Biochemist: The target is methylamine utilization protein from Sphaerotilaceae: MLATLAVLSAPLVHAAVWTVQVRDAGGAPVPDAVVAVELKGQPSKAAAGTAATMGQRDRQFQPQLLIVQTGTAVNFPNFDTVRHHVYSFSPTKRFELKLYAGTPVEPVVFDKAGVAQLGCNIHDRMSAHIVVVDTPLFGRADAQGEVRLDLPPGDHRVRLWAPRLGNAAPTAQPLTVAAGAPGVLKVELRD

The starting minibinder is: GPSSLPEATEFYVKEYFANGGKGQKYYVKKIMEWKAKGDPEDSEFDEDDIEHMFNMAKKEYLAEQ

Co-folded model of the target and the binder:
């Protein structure tokens, strides 16, 4: 006698992949916009041990825009033959890595939401942003101002930022996601 | 007083704005003078490097106002 045990999964209200289009007030797409979505009941901090990398190569930060959740430890390896001085005066994280080659012994932990604008001793050509989010869902818009996000239905809040805003804090606005077939959600970056 | 180059930079940015936000070159030179007495690693930064740091700190100061 063989009994087959059926495992019944409760149906879930599933997220679906939506295209979020970020536009400016004139309707133009905003490349490299950061979209961060607040979702109830989901973790808004990085898991313990979460790490990221912002390197320096060819006298540039790589990447020049990094999005991390609060609690992320960021390493700054220097792949150039010249030493670099990396610093931030941003309230989100004030820090200095004195002139160094290779990888500093300790990473920099970003535990406060906001935007860190980084500088280096290679003047205007070497700058970067680290956008620190305290939201469970986030992404970076492509050259067409679009980012695909796995969004559950509901009334959410979205925070927007883009490099042209510099070190200004991301701005928040409502984001309503309808049940049913996913499509396009348009949001406006306000200066 | 300041205990690091970034702290010295922030200090003189505040002084710059407290005195009307004029004559940036003077404050950059004050940072250079402070730097000359400090950490040997800081000796590798020239005036252009210090002015770049000053401008970055200025942006943050203005954003916080």
């Amino acid at each position: 006698m063989l009994a087959t045990l059926a495992v019944l999964s409760a149906p879930l209200v599933h997220a679906a992949v939506w295209t979020v289009q970020v536009r400016d007030a004139g309707g133009a797409p905003v490349p490299d916009a950061v979209v961060a979505v607040e979702l109830k009941g989901q973790p808004s901090k990085a898991a313990a041990g979460t790490a990221a990398t912002m390197g320096q190569r060819d006298r540039q930060f790589q990447p020049q825009l990094l999005i991390v959740q609060t609690g992320t430890a960021v390493n700054f390896p220097n792949f150039d033959t010249v030493r670099h001085h990396v610093y931030s005066f941003s309230p989100t994280k004030r820090f200095e890595l004195k002139l160094y080659a290779g990888t500093p012994v300790e990473p920099v932990v970003f535990d406060k939401a906001g935007v860190a604008q980084l500088g280096c001793n290679i003047h205007d050509r070497m700058s970067a942003h680290i956008v620190v989010v305290d939201t469970p869902l986030f992404g970076r818009a492509d050259a067409q101002g679009e980012v695909r996000l796995d969004l559950p239905p509901g009334d959410h809040r979205v925070r927007l930022w883009a490099p042209r805003l510099g070190n200004a804090a991301p701005t928040a606005q409502p984001l309503t996601v309808a049940a049913g077939a996913p499509g396009v959600l348009k949001v406006e970056l306000r200066d | 007083g300041p205990s690091s180059l970034p702290e010295a930079t922030e200090f003189y940015v505040k002084e710059y704005f407290a005195n009307g936000g004029k004559g940036q070159k003077y404050y950059v030179k004050k940072i250079m003078e402070w730097k000359a007495k400090g950490d040997p690693e800081d000796s590798e930064f020239d005036e252009d490097d210090i002015e770049h740091m000053f401008n970055m700190a200025k942006k943050e100061y203005l954003a916080e106002q």

All structures and binding effects here are computed predictions, not experimental measurements.

What happens when the binder takes Glu10 to Phe, Glu41 to Asp, Glu44 to Asp and Glu64 to Ala?

Structural biologist: Predicted affinity decreases sharply, and no reliable complex emerges. Originally, binder Glu10 and Glu64 form salt bridges with target Arg94, and binder Glu44 with target Arg83. Removing both acidic partners of Arg94 may hurt, though the mutations' effects cannot be separated.

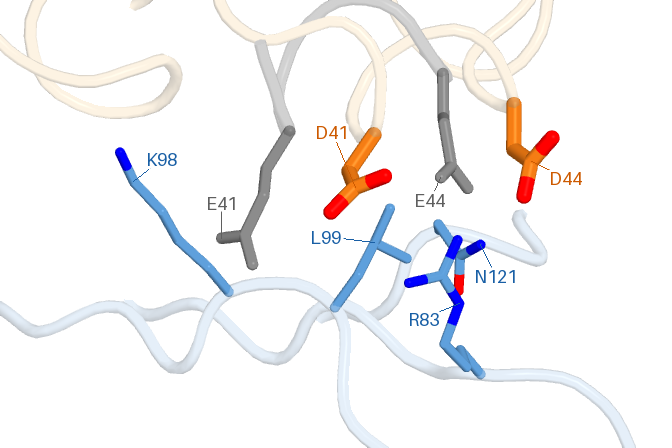
Binder Glu44 to Asp and Glu41 to Asp, old side chains gray and new orange, with target Arg83, Lys98 and Leu99 in blue. Each close-up shows one of several predicted models, with close polar atoms joined by dashes; a bond that most other predictions lack is treated as absent in the text.

Biochemist: What about Met53 to Leu, in helix 3?

Structural biologist: There is a large decrease in predicted affinity, with no dependable placement. Met53 lies against target His85, Tyr87 and Phe89, and branched leucine may fit these rings less well than flexible methionine.

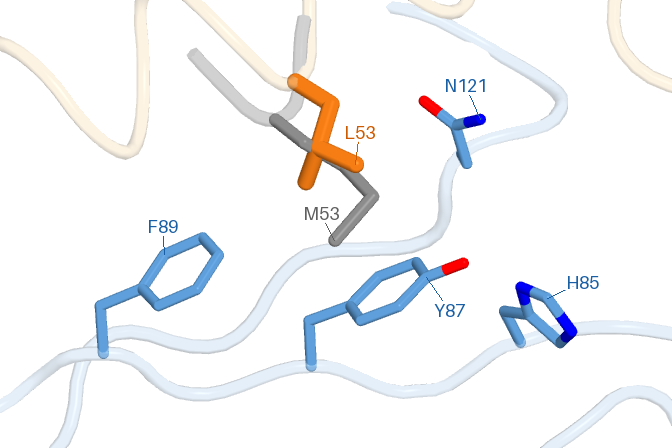
Binder Met53 to Leu, with target His85, Tyr87 and Phe89.

Biochemist: And Glu10 to Lys, in helix 1?

Structural biologist: Predicted affinity decreases steeply, leaving the binding mode uncertain. Glu10 touches target Phe89 and pairs with Arg94, so reversing its charge probably turns attraction into repulsion.

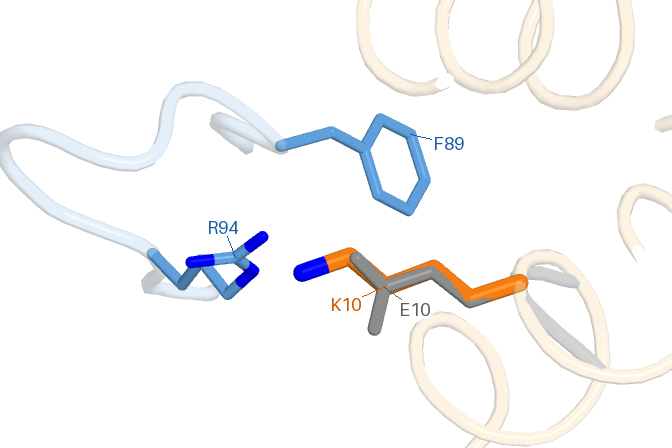
Binder Glu10 to Lys, overlaid on the earlier pose, with target Phe89 and Arg94.

Biochemist: How do Asp42 to Leu, Ser43 to Ala, Ala57 to Gln and Glu64 to Gln fare?

Structural biologist: Predicted affinity decreases greatly, without a trustworthy structure. The charges that Asp42 and Glu64 offer target Lys98 and Arg94 disappear, and glutamine may crowd target Phe89 where little Ala57 fits. No single mutation can be blamed.

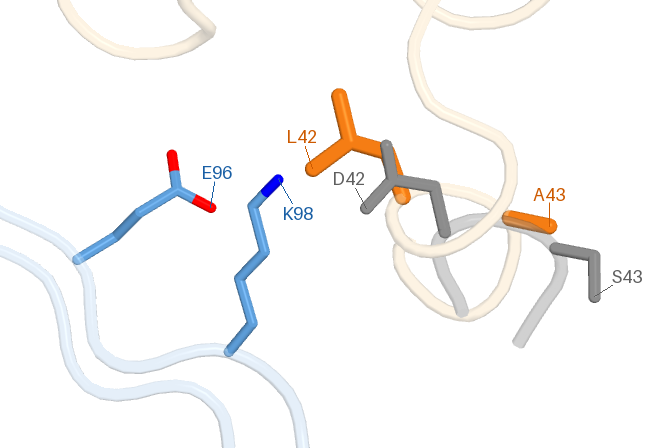
Binder Asp42 to Leu and Ser43 to Ala, with target Glu96 and Lys98.

Biochemist: What does Phe45 to Leu do, in the loop before helix 3?

Structural biologist: Predicted affinity increases greatly, making this candidate the running best. Phenylalanine contacts target His85, Leu99 and Asn121, and leucine keeps the first two. The contacts alone don't explain the gain, but a smaller hydrophobic side chain may settle in more easily.

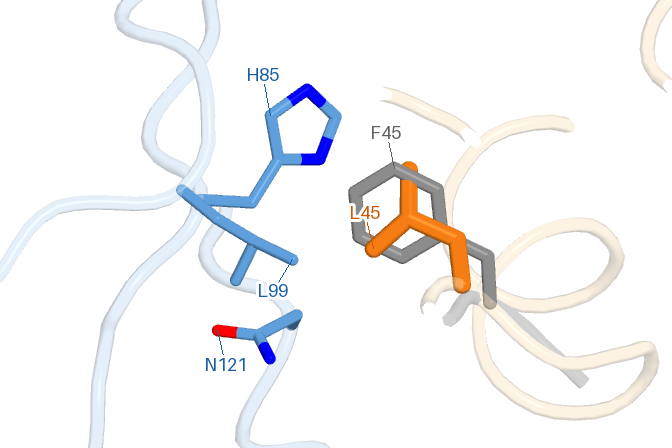
Binder Phe45 to Leu, with target His85, Leu99 and Asn121.

Biochemist: Keeping Leu45, what about Thr9 to Met, Gln24 to Glu, Met32 to Lys and Asp39 to Glu?

Structural biologist: Predicted affinity decreases. Position 9 still touches target Phe89, position 39 still pairs with target Lys98, and the helix 2 mutations make no lasting target contact. Helix 1 gains contacts, but binder Glu10 and Leu45 lose their packing with target Phe89 and Leu99, respectively, which may outweigh that.

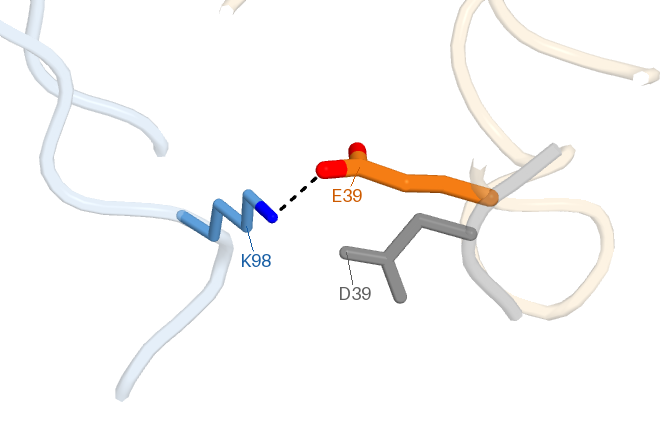
Binder Asp39 to Glu, with target Lys98.

Biochemist: And Leu45 to Val?

Structural biologist: A large decrease in predicted affinity follows. Valine keeps target His85 but loses Leu99, suggesting it is too short to span both. New contacts from helix 3 apparently don't compensate.

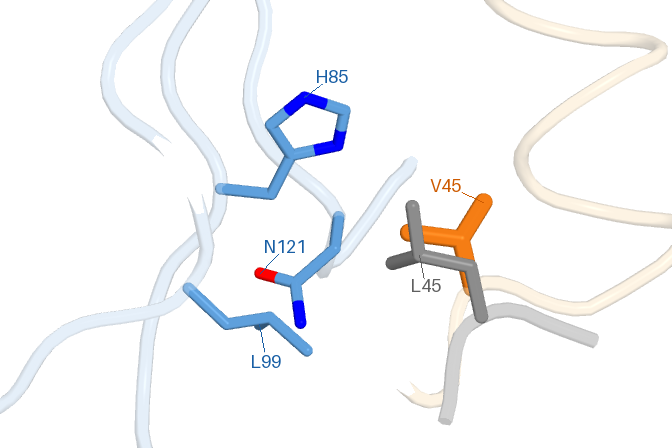
Binder Leu45 to Val, with target His85, Leu99 and Asn121.

Biochemist: What comes of Glu10 to His, Glu44 to Arg, Met56 to Gln and Glu60 to Gln?

Structural biologist: Predicted affinity decreases sharply, and the binder cannot be placed reliably. Arg44 might repel target Arg83, which Glu44 attracts, while Gln56 puts a polar group where methionine meets target Tyr87, Phe89 and Gln117. The other mutations could also contribute.

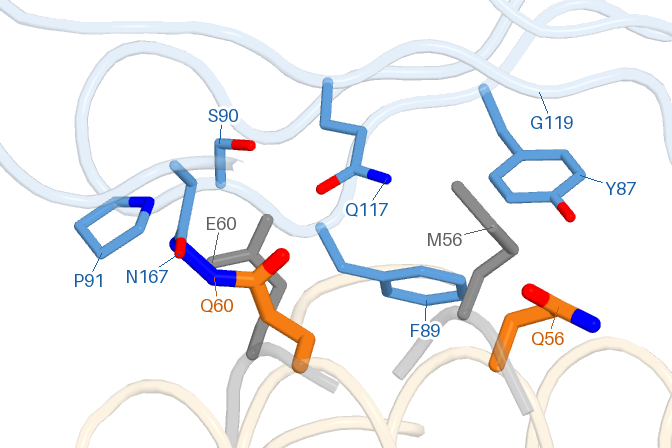
Binder Glu60 to Gln and Met56 to Gln, with target Tyr87, Phe89, Ser90 and Asn167.

Biochemist: How about Leu5 to Glu, Glu10 to Val, His52 to Glu and Glu64 to Leu?

Structural biologist: This candidate's predicted affinity decreases greatly, and its geometry is unresolved. Target Arg94 again loses both acidic partners, and the binder's His52 ring, which rests against target His123, is gone. Either loss could matter.

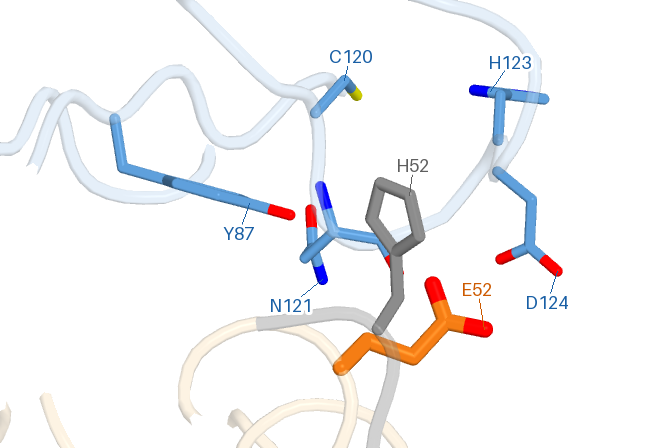
Binder His52 to Glu, with target Tyr87, His123 and Asp124.

Biochemist: What does Asp39 to Glu do alone?

Structural biologist: Predicted affinity is essentially unchanged, so the running best stays. Binder positions 39 and 42 both lose their salt bridges to target Lys98, while binder Lys59 gains a backbone hydrogen bond to target Asn167. Those bridges may contribute little, or the new bond may offset them.

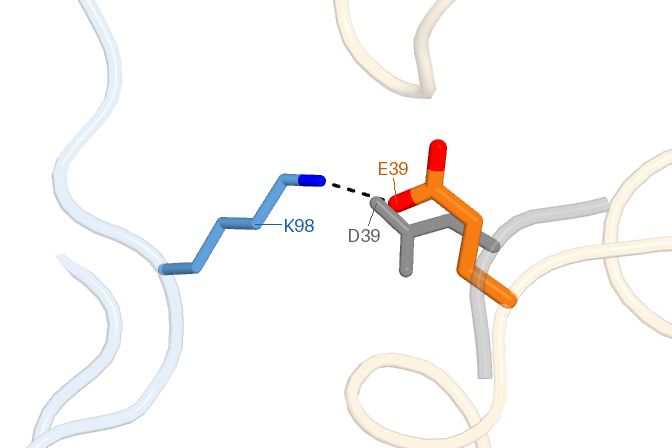
Binder Asp39 to Glu, with target Lys98.

Biochemist: And Asp42 to Gln, Asp48 to Thr, Ala57 to Phe and Glu60 to His?

Structural biologist: Together they decrease predicted affinity steeply, yielding no convincing complex. Ala57 and Glu60 both sit against target Phe89, where rings may be too bulky, though neither mutation is isolated here.

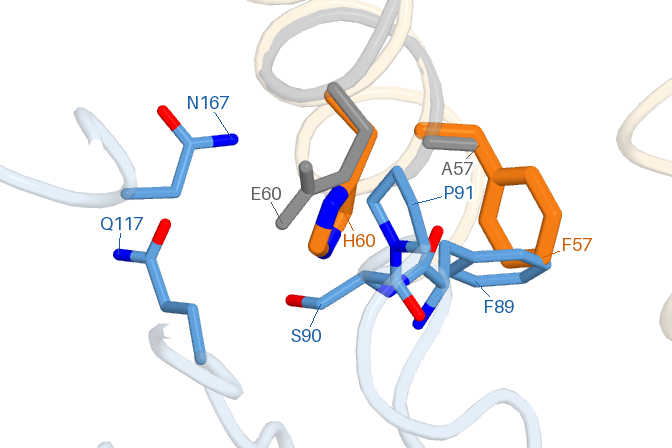
Binder Glu60 to His and Ala57 to Phe, overlaid on the earlier pose, with target Phe89, Ser90 and Asn167.

Biochemist: What about Glu60 to Lys by itself?

Structural biologist: Predicted affinity decreases greatly, with no reliable arrangement. From helix 3, Glu60 hydrogen-bonds to target Ser90 and Asn167. Lysine's charged amine cannot accept hydrogen bonds as a carboxylate does, which probably undoes this anchor.

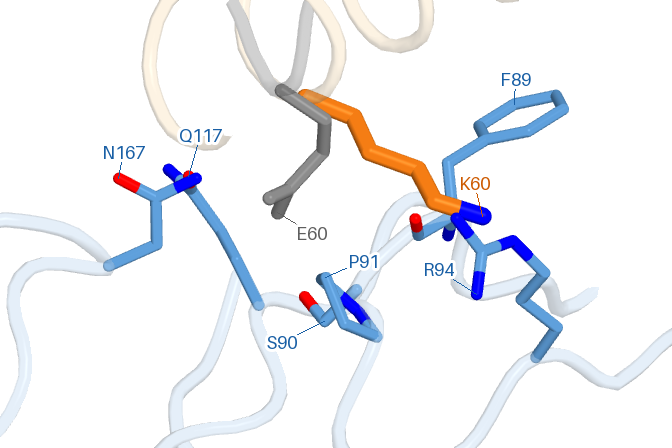
Binder Glu60 to Lys, overlaid on the earlier pose, with target Ser90, Arg94 and Asn167.

Biochemist: How does Pro6 to Leu fare, in helix 1?

Structural biologist: Predicted affinity increases, and this becomes the running best. Proline touches target Phe89 and Glu96. Leucine nestles against target Phe89, Arg94 and Phe95 and makes a backbone hydrogen bond to Glu96. Its longer reach may help, as may the backbone NH that proline lacks.

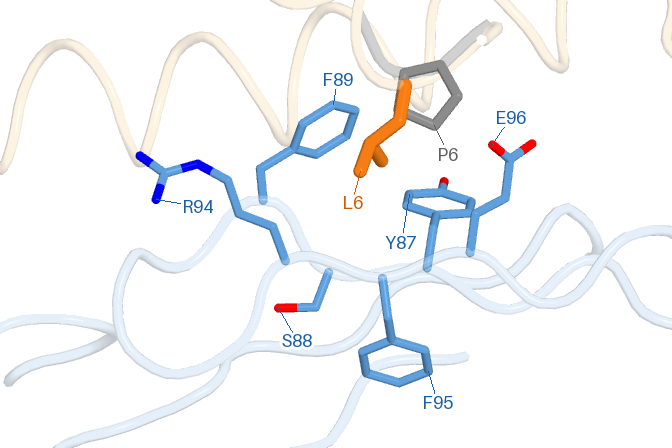
Binder Pro6 to Leu, with target Phe89, Arg94, Phe95 and Glu96.

Biochemist: With Leu6 in place, what does Leu45 to Val do?

Structural biologist: It decreases predicted affinity. This time valine keeps target Leu99 and loses His85, again suggesting insufficient reach. Binder Asp42 also loses its salt bridge to target Lys98.

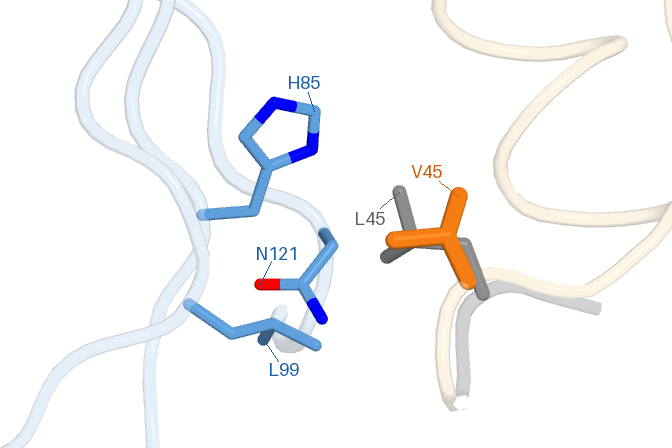
Binder Leu45 to Val, with target His85, Leu99 and Asn121.

Biochemist: And Leu6 to Lys?

Structural biologist: Predicted affinity decreases sharply, and the placement becomes uncertain. Lysine would bring positive charge beside target Arg94 and the Phe89 and Phe95 rings, a setting that probably suits nonpolar leucine better.

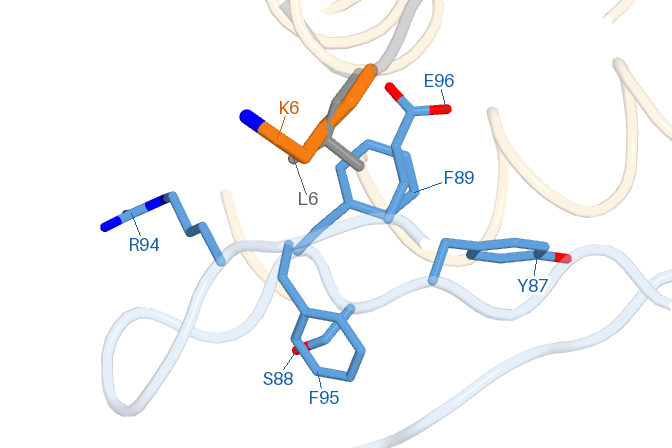
Binder Leu6 to Lys, with target Phe89, Arg94 and Phe95.

Biochemist: What follows from Gly38 to Asn, Asp39 to Glu, Asp42 to Leu and Asp49 to Ser?

Structural biologist: An increase in predicted affinity makes this the running best. Position 42 trades its salt bridge to target Lys98 for packing against His85, Lys98 and Leu99, and no longer holds a negative charge near target Glu96. Binder Glu39 now approaches that acid but keeps the Lys98 bridge. Binder Ser49 hydrogen-bonds to the backbone of target Asn121, which aspartate only grazes, while Asn38 makes no persistent contact. Credit belongs to the set, especially as Leu42 also appears in an earlier, unfavorable combination.

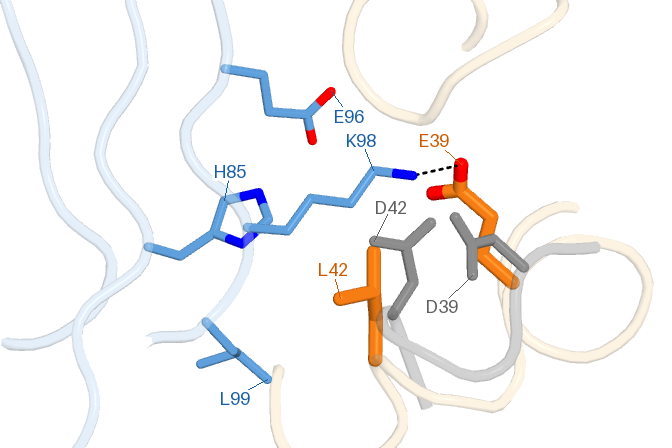
Binder Asp42 to Leu and Asp39 to Glu, with target His85, Glu96, Lys98 and Leu99.

Biochemist: What about Ser4 to Arg, just before helix 1?

Structural biologist: Predicted affinity holds about steady, so serine stays. Serine only brushes target Glu96, whereas arginine forms a salt bridge with it and hydrogen-bonds to its backbone. Repulsion from nearby target Lys98 may cancel the benefit.

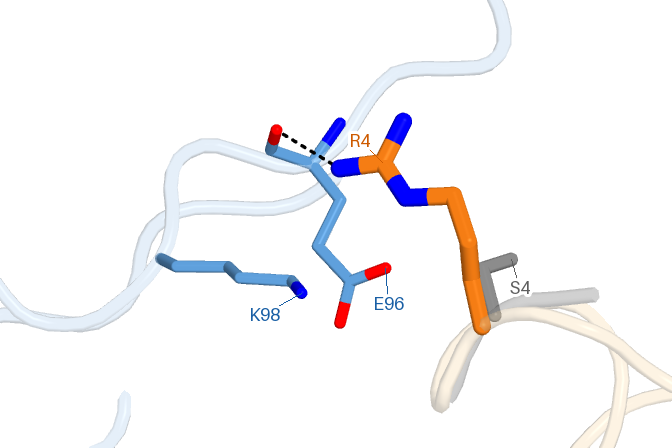
Binder Ser4 to Arg, with target Glu96 and Lys98.

Biochemist: Which candidate is best overall?

Structural biologist: The one combining Pro6 to Leu, Gly38 to Asn, Asp39 to Glu, Asp42 to Leu, Phe45 to Leu and Asp49 to Ser. Its interface is confidently modelled, and its predicted affinity is far above the starting design's.

Its sequence is: GPSSLLEATEFYVKEYFANGGKGQKYYVKKIMEWKAKNEPELSELDEDSIEHMFNMAKKEYLAEQ

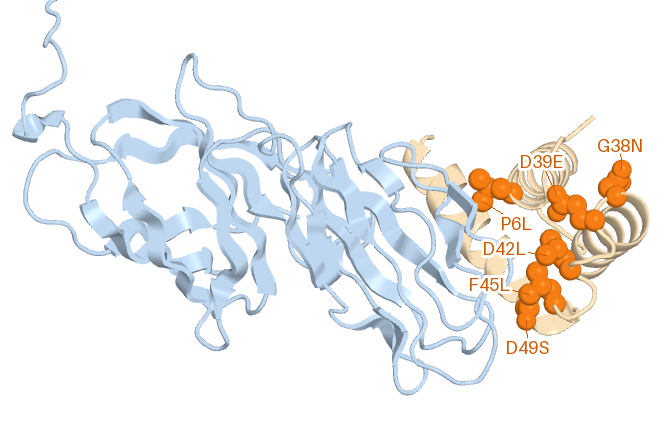
The whole final complex, target pale blue and binder pale orange, with side chains that differ from the start as orange spheres.

Biochemist: So what does this target want from a binder?

Structural biologist: The predictions favor surrounding target Phe89 with mostly nonpolar side chains: binder Leu6, Thr9, Met53, Met56 and a small Ala57. Beside these, they favor binder Glu10 pairing with target Arg94, and binder Glu60 hydrogen-bonding to target Ser90 and Asn167. At target His85 and Leu99, they prefer leucine at binder position 45 over phenylalanine or valine. Binder Leu42, Ser49 and the Glu44 bridge to target Arg83 extend that patch, though their support comes only from combined mutations.

The predictions argue against lysine at binder positions 6, 10 or 60, leucine at 53 and, less certainly, bulk at 57. Salt bridges to target Glu96 and Lys98 appear to matter less than well-fitted hydrophobic side chains and the two glutamate anchors.